Side-chain changes in a minibinder against an IS605 OrfB family transposase

The target, a transposase of the IS605 OrfB family or possibly one domain of it, had this sequence: MRAYKFRIYPNKEQIKKIDYILDLSYNLYNAMLEQRKMAYELKKDFYYNINVNYTYQQNQLPELKKEFPEYKYIYSQVLQDVANRLDKAYDNFFRRINEKEKGKK

The starting binder was an 88-residue helical protein: QDEGLSLSERVANLFKRRRRKIFLKNLYRRSRNLSKSQKEAFEKAKKEALGQTSAKGIRDIMKDFLDKNNVKLMSEEEAEAAEEAESQ

Predicted starting complex, target first:
């Protein structure tokens, strides 16, 4: 199957805007990942039952925009997609770890 | 504190501060029957834990507090039931 070939011909100013949005999205992704890592580490010794999941991280987006106005200019759907992509990657990562541990002989 | 940090690091710090506060609130709820002196020790430990940047540092401080003060944590379910009883 051939993928869609749809070309957009952005000028230099449009390329800068696209790169800026991608950089902000990357920064958000990493920050959300670090938040999940901290939550996991705090669970180990204290039977801490509060989950950092997609809904939790999505509900933080209003405060993010308030504290970091750079994110106000990004469509909410793009920011929600960042949280969703992380949620999928996080679930896949832990599924693989559990399979490795159970499959080892 | 945030000076010289990347945007990613600054956003991460915002989210980590929220997680630390929520964790410490959860721990306090589950540390029922603290004496007055134990509550003072908890607040001191909490202040130190809020200054930490790593989960390990936070865990070490709070574990030390629980051990030194012989605090037994109740389960999430026990804490929830106790709160419901108090609000009645």
């Amino acid at each position: 199957m051939r993928a869609y070939k749809f070309r957009i011909y952005p000028n230099k100013e449009q390329i800068k805007k696209i790169d800026y949005i991608l950089d902000l999205s990357y920064n958000l992704y990493n920050a959300m990942l670090e938040q999940r890592k901290m939550a996991y580490e705090l669970k180990k010794d204290f039977y801490y039952n509060i989950n950092v999941n997609y809904t939790y991280q999505q509900n933080q987006l209003p405060e993010l925009k308030k504290e970091f106005p750079e994110y106000k200019y990004i469509y909410s759907q793009v920011l929600q997609d960042v949280a969703n992509r992380l949620d999928k990657a996080y679930d896949n990562f832990f599924r693989r770890i559990n399979e490795k541990e159970k499959g080892k002989k | 504190q945030d000076e010289g940090l990347s945007l990613s690091e600054r956003v991460a710090n915002l989210f980590k501060r929220r997680r630390r506060k929520i964790f410490l609130k959860n721990l306090y709820r589950r540390s029922r029957n603290l004496s007055k002196s134990q509550k003072e020790a908890f607040e001191k430990a909490k202040k130190e834990a809020l200054g930490q940047t790593s989960a390990k540092g936070i865990r070490d401080i709070m574990k030390d507090f629980l051990d030194k003060n012989n605090v037994k944590l109740m389960s999430e379910e026990e804490a929830e039931a106790a709160e419901e009883a108090e609000s009645q």

The site consisted mainly of target helices. Helix 1 of the binder ran from target Phe68, past Ala31, Gln35 and Met38, to a loop bearing Phe46 and Tyr48, while helix 3 lay against target Glu41, Leu42, Asp45 and Phe46. All structures and outcomes here came from computational prediction, and none was measured in a laboratory.

Trial 1 made R59A in the starting design and left predicted affinity as it was. In helix 3, binder Arg59 had formed salt bridges with target Glu41 and Asp45. Alanine gave these up and kept only a contact with Phe46, which suggested that the charge pairs added little.

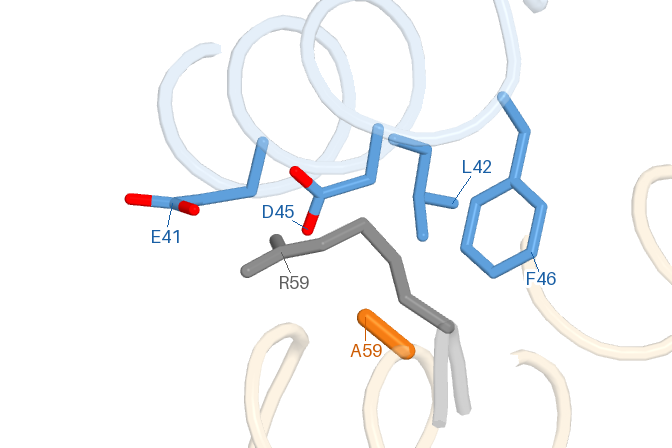
R59A beside target Glu41, Leu42, Asp45 and Phe46, with the old side chain gray, the new one orange and target residues blue. In every panel, a dashed line is a polar contact in that particular model; a bond that most other predictions lack is treated as absent in the text.

In trial 2, the R59H and E76Y variant was predicted to bind about as well as the current lead, still the starting design. Histidine rested against target Asp45 and Phe46 without salt bridges. In helix 4, binder Glu76 had touched target Asn49, whereas tyrosine only grazed Tyr47 and Tyr48.

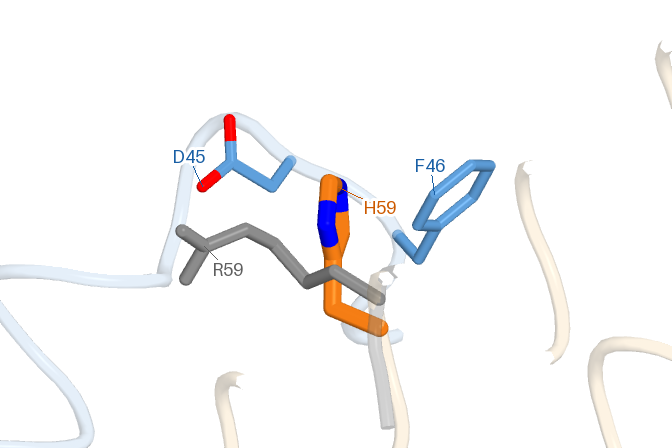
R59H near target Asp45 and Phe46, with the old binder laid onto the new pose.

R59I with E76L, in trial 3, gave an about equally good binder in the prediction. Isoleucine lay against target Glu41, Leu42, Asp45 and Phe46, and leucine found no lasting partner. Losing both binder charges appeared tolerable, but the starting design remained the current lead.

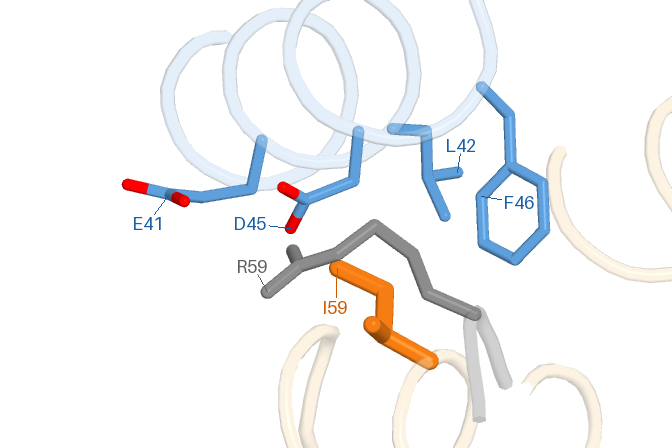
R59I among target Glu41, Leu42, Asp45 and Phe46.

Trial 4 combined L7T and V11Y, which weakened predicted affinity. Early in helix 1, binder Leu7 had touched target Phe68, and binder Val11 had fitted among target Ala31, Leu64 and Phe68. Tyrosine may have been too large or threonine too polar, but the variant could not be placed reliably enough to tell.

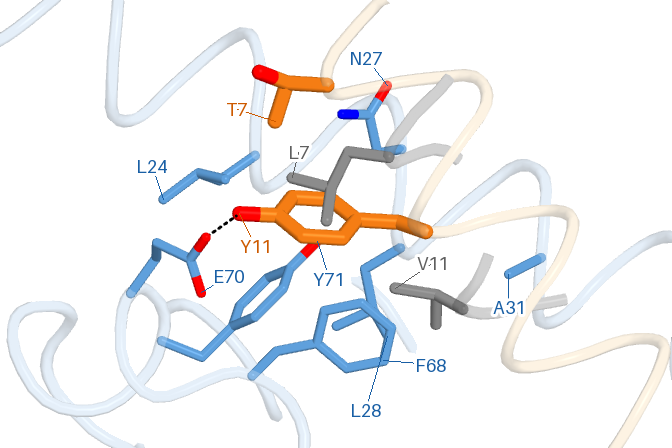
V11Y and L7T near target Leu24, Leu28, Ala31 and Phe68.

The R19I variant of trial 5 was predicted to be a far better binder than the current lead. Midway along helix 1, binder Arg19 had touched target Gln35 and Val52 and hydrogen-bonded to Tyr48 and Tyr56. Isoleucine lost those bonds but stayed against Gln35 and both tyrosines, and it added Met38 and Ala39. A compact hydrocarbon probably suited this largely nonpolar patch better than a charged group, which is costly to remove from water. The variant became the current lead.

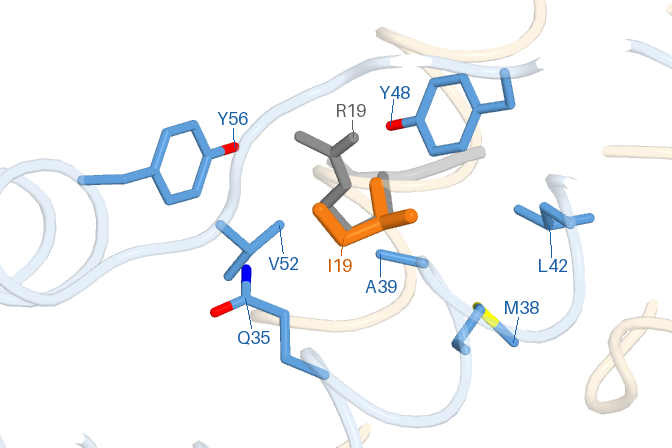
R19I among target Gln35, Met38, Ala39, Tyr48 and Tyr56.

In trial 6, R18N and E76H left the binder about equally strong by prediction, and neither was kept. Binder Arg18, in helix 1, had hydrogen-bonded to target Gln60, and asparagine bonded to both Gln60 and Glu63, plausibly filling the same polar role. Histidine added a hydrogen bond to target Asn49, with no evident net benefit.

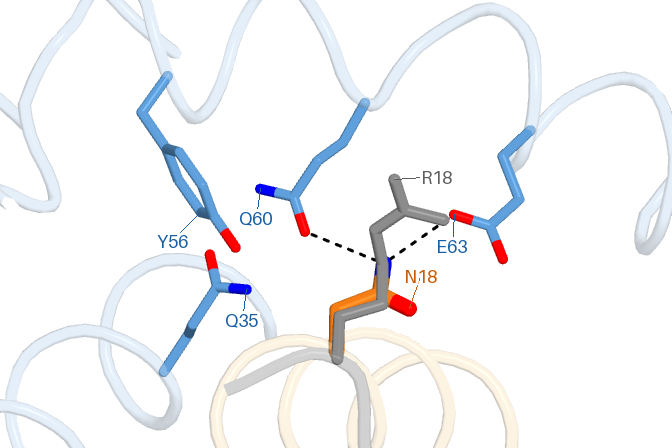
R18N near target Gln35, Tyr56, Gln60 and Glu63.

Trial 7 paired R10V with F23M in helix 1 and lowered computed affinity. Valine still touched target Phe68, and methionine, like the phenylalanine before it, touched Leu42, Phe46 and Tyr48. The flexibility of methionine or the loss of charge may have mattered, but the contacts did not explain the decline.

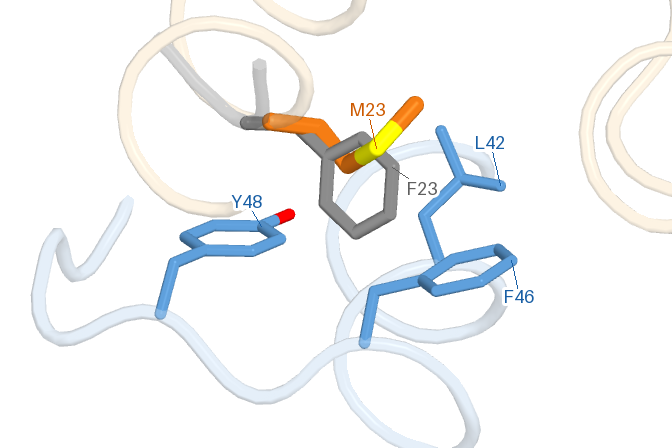
F23M against target Leu42, Phe46 and Tyr48.

The L7F variant of trial 8 roughly matched the current lead in predicted binding and was set aside. Leucine had reached only target Phe68, while the larger ring also met Leu24, Asn27, Glu70 and Tyr71. Binder Val11 and Phe15, however, lost touch with target Leu64, possibly offsetting the gain.

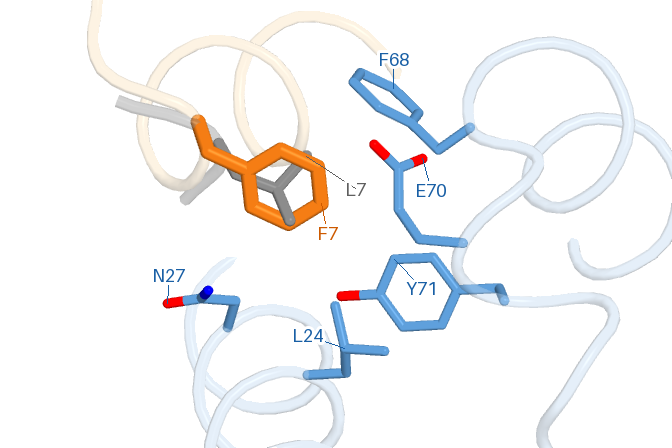
L7F near target Leu24, Asn27, Phe68, Glu70 and Tyr71.

F23L and I58V, in trial 9, made a stronger predicted binder. Leucine preserved the contacts with target Leu42, Phe46 and Tyr48, while valine in helix 3 kept Leu42 and lost Met38. Binder Lys63 and Glu76 gained hydrogen bonds to the target backbone at Asp45 and Asn49, respectively. The smaller side chains may have let the binder settle against the loop, although neither mutation was tested alone. Both joined R19I in the current lead.

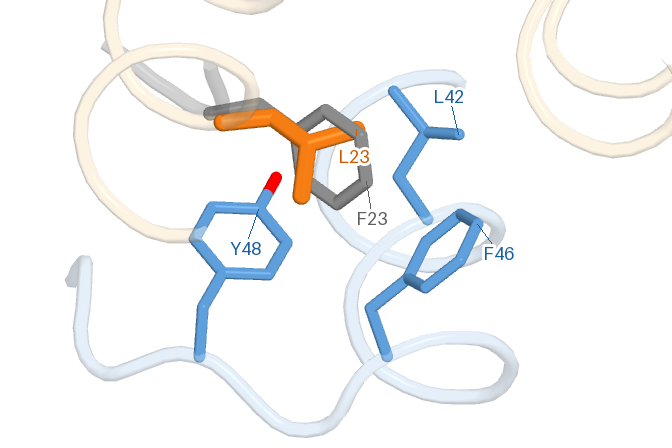
F23L against target Leu42, Phe46 and Tyr48.

Trial 10 introduced L14F and R18L, leaving expected affinity about the same. In helix 1, binder Leu14 had touched target Glu67 and Phe68, and phenylalanine added Glu63 and Leu64. Binder Leu18 still touched target Gln60 but lacked arginine's hydrogen bond to it and its salt bridge with Glu63. Gain and loss may have cancelled, and neither mutation was retained.

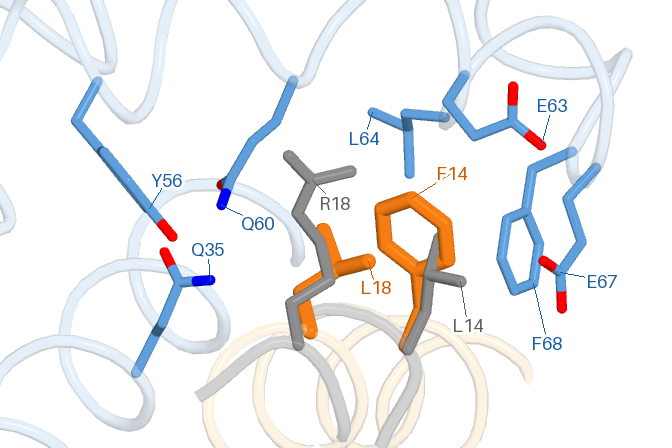
L14F and R18L beside target Gln60, Glu63, Leu64, Glu67 and Phe68.

In trial 11, the R59Y variant was predicted to be a far worse binder than the current lead. Tyrosine touched target Leu42, Asp45 and Phe46, exchanging the salt bridge with Asp45 for a hydrogen bond. Binder Lys63 and Glu76 lost their bonds to the target backbone. Since uncharged replacements had been tolerated earlier, the likelier cause was the bulky ring disturbing the fit beside the loop.

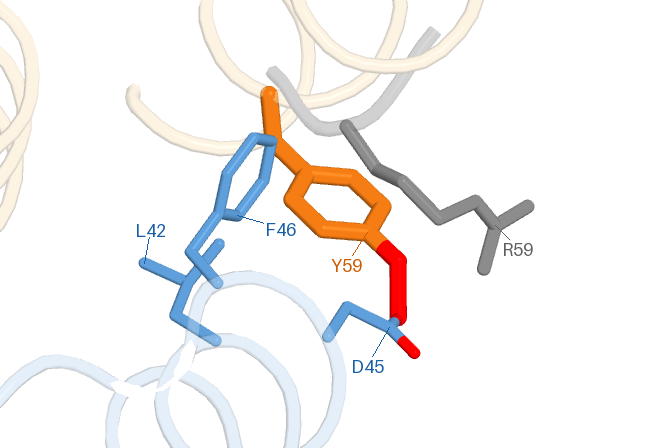
R59Y beside target Leu42, Asp45 and Phe46.

F15T, in trial 12, left a weaker binder by prediction. The ring of binder Phe15 had extended from helix 1 among target Leu28, Ala31, Met32, Gln35, Gln60 and Leu64. Threonine stayed against Gln35 and hydrogen-bonded to the backbone of Ala31, apparently poor compensation for vacating a mostly hydrophobic pocket.

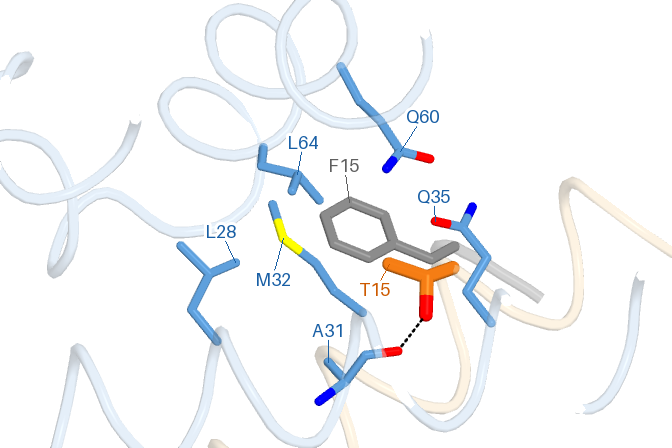
F15T among target Leu28, Ala31, Met32, Gln35, Gln60 and Leu64.

Trial 13 combined L23V and R59M with little effect on predicted affinity, so the current lead stood. Valine kept target Leu42 and Tyr48 but fell short of Phe46. Methionine covered target Leu42, Asp45 and Phe46, while binder Lys63 took over the salt bridge with Asp45, perhaps cushioning the loss of arginine.

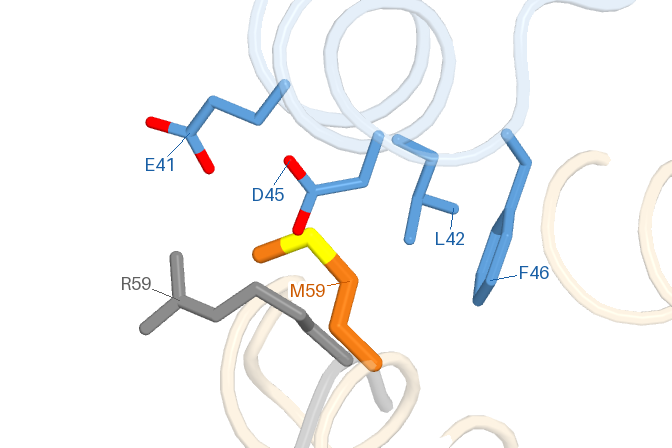
R59M beside target Glu41, Leu42, Asp45 and Phe46.

The K16Y and R18W variant of trial 14 was computed to bind far more weakly than the current lead. Tyrosine, in helix 1, kept lysine's contact with target Met38 but lost its salt bridge with Glu34. Tryptophan gave up target Gln60 and Glu63 and merely brushed Tyr56. Binder Ile19, Leu23 and Val58 also lost contacts, suggesting that the large rings together unsettled the interface.

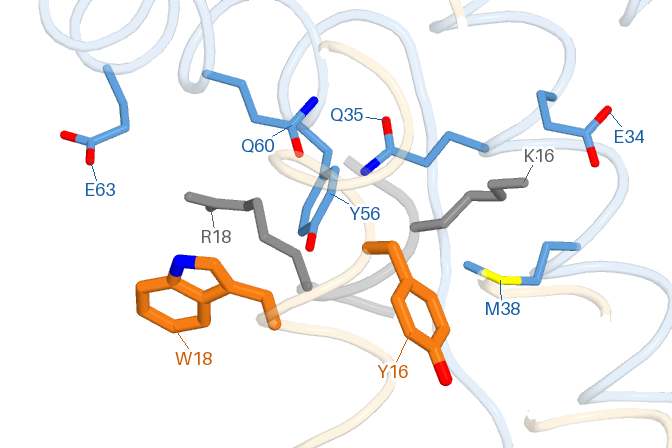
R18W and K16Y near target Glu34, Met38, Tyr56, Gln60 and Glu63.

In trial 15, R18L with R30M produced a much weaker predicted binder. Leucine touched target Gln60 and Glu63 without polar bonds. Late in helix 1, binder Arg30 had hydrogen-bonded to the backbone of target Phe46, whereas methionine lay against Tyr47 and Tyr48. The backbone bonds made by binder Lys63 and Glu76 also disappeared. R18L had been tolerated in trial 10, which pointed toward R30M, although L14F might have masked a cost there.

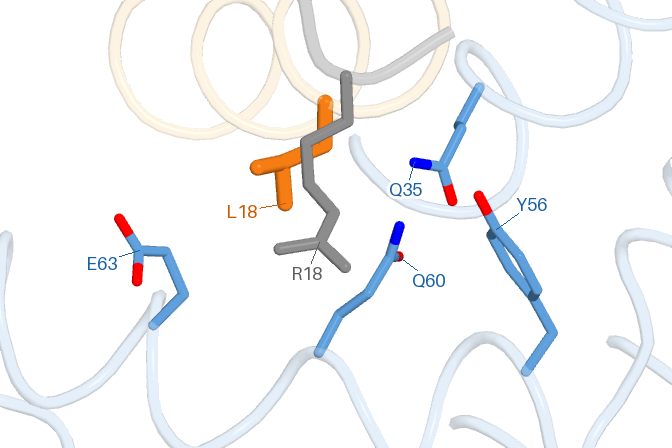
R18L near target Gln35, Tyr56, Gln60 and Glu63.

Trial 16 paired L7F with S8P and improved predicted affinity, so both were kept. Phenylalanine reached beyond target Phe68 to Leu24, Glu70 and Tyr71, while proline touched Asn27 as serine had. Proline restricts the backbone and often suits the start of a helix, so it may have steadied the neighboring ring. L7F alone had been neutral, but on an earlier lead, so the gain could be assigned only to the pair.

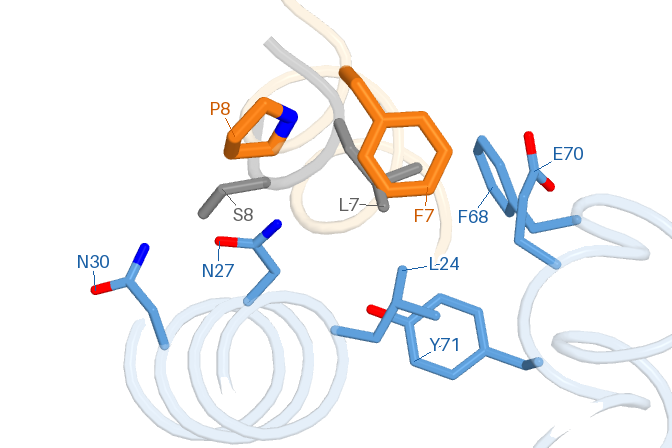
L7F and S8P near target Leu24, Asn27, Phe68, Glu70 and Tyr71.

This variant, carrying L7F, S8P, R19I, F23L and I58V, was the best overall. Its interface was modelled with confidence, and it was predicted to bind far better than the start. Its sequence was: QDEGLSFPERVANLFKRRIRKILLKNLYRRSRNLSKSQKEAFEKAKKEALGQTSAKGVRDIMKDFLDKNNVKLMSEEEAEAAEEAESQ

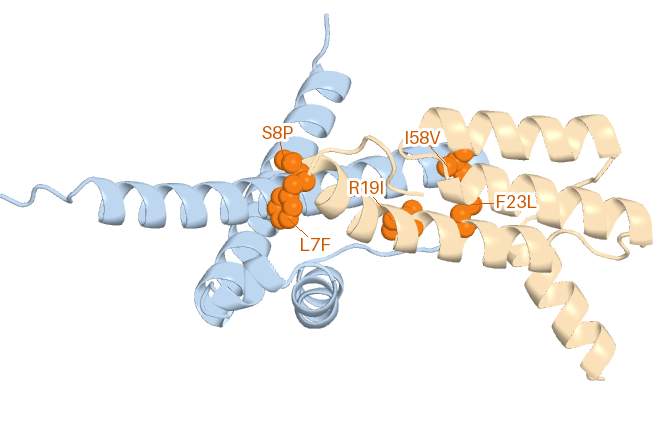
The final complex, with the target pale blue, the binder pale orange and side chains that differ from the start as orange spheres.

Against this target, the predictions favored a hydrophobic face along binder helix 1. It comprised a large ring at position 15 for the pocket around target Leu28 and Met32, isoleucine rather than arginine at 19 against target Met38 and Ala39, and a branched aliphatic residue at 23 beside target Leu42 and Tyr48, accompanied by valine at 58 in helix 3. Near target Phe68, they favored binder Phe7 and Pro8 together, with Val11 retained.

Around that face, the predictions favored keeping binder Lys16 opposite target Glu34, and binder Arg30, Lys63 and Glu76 within reach of the backbone in and beside the target loop, although none of these was tested alone. Binder position 18 accepted asparagine or, in one pairing, leucine, and position 59 accepted several side chains. The changes to avoid were threonine at 15 and tyrosine at 59, along with the pairs L7T and V11Y, R10V and F23M, K16Y and R18W, and R18L and R30M.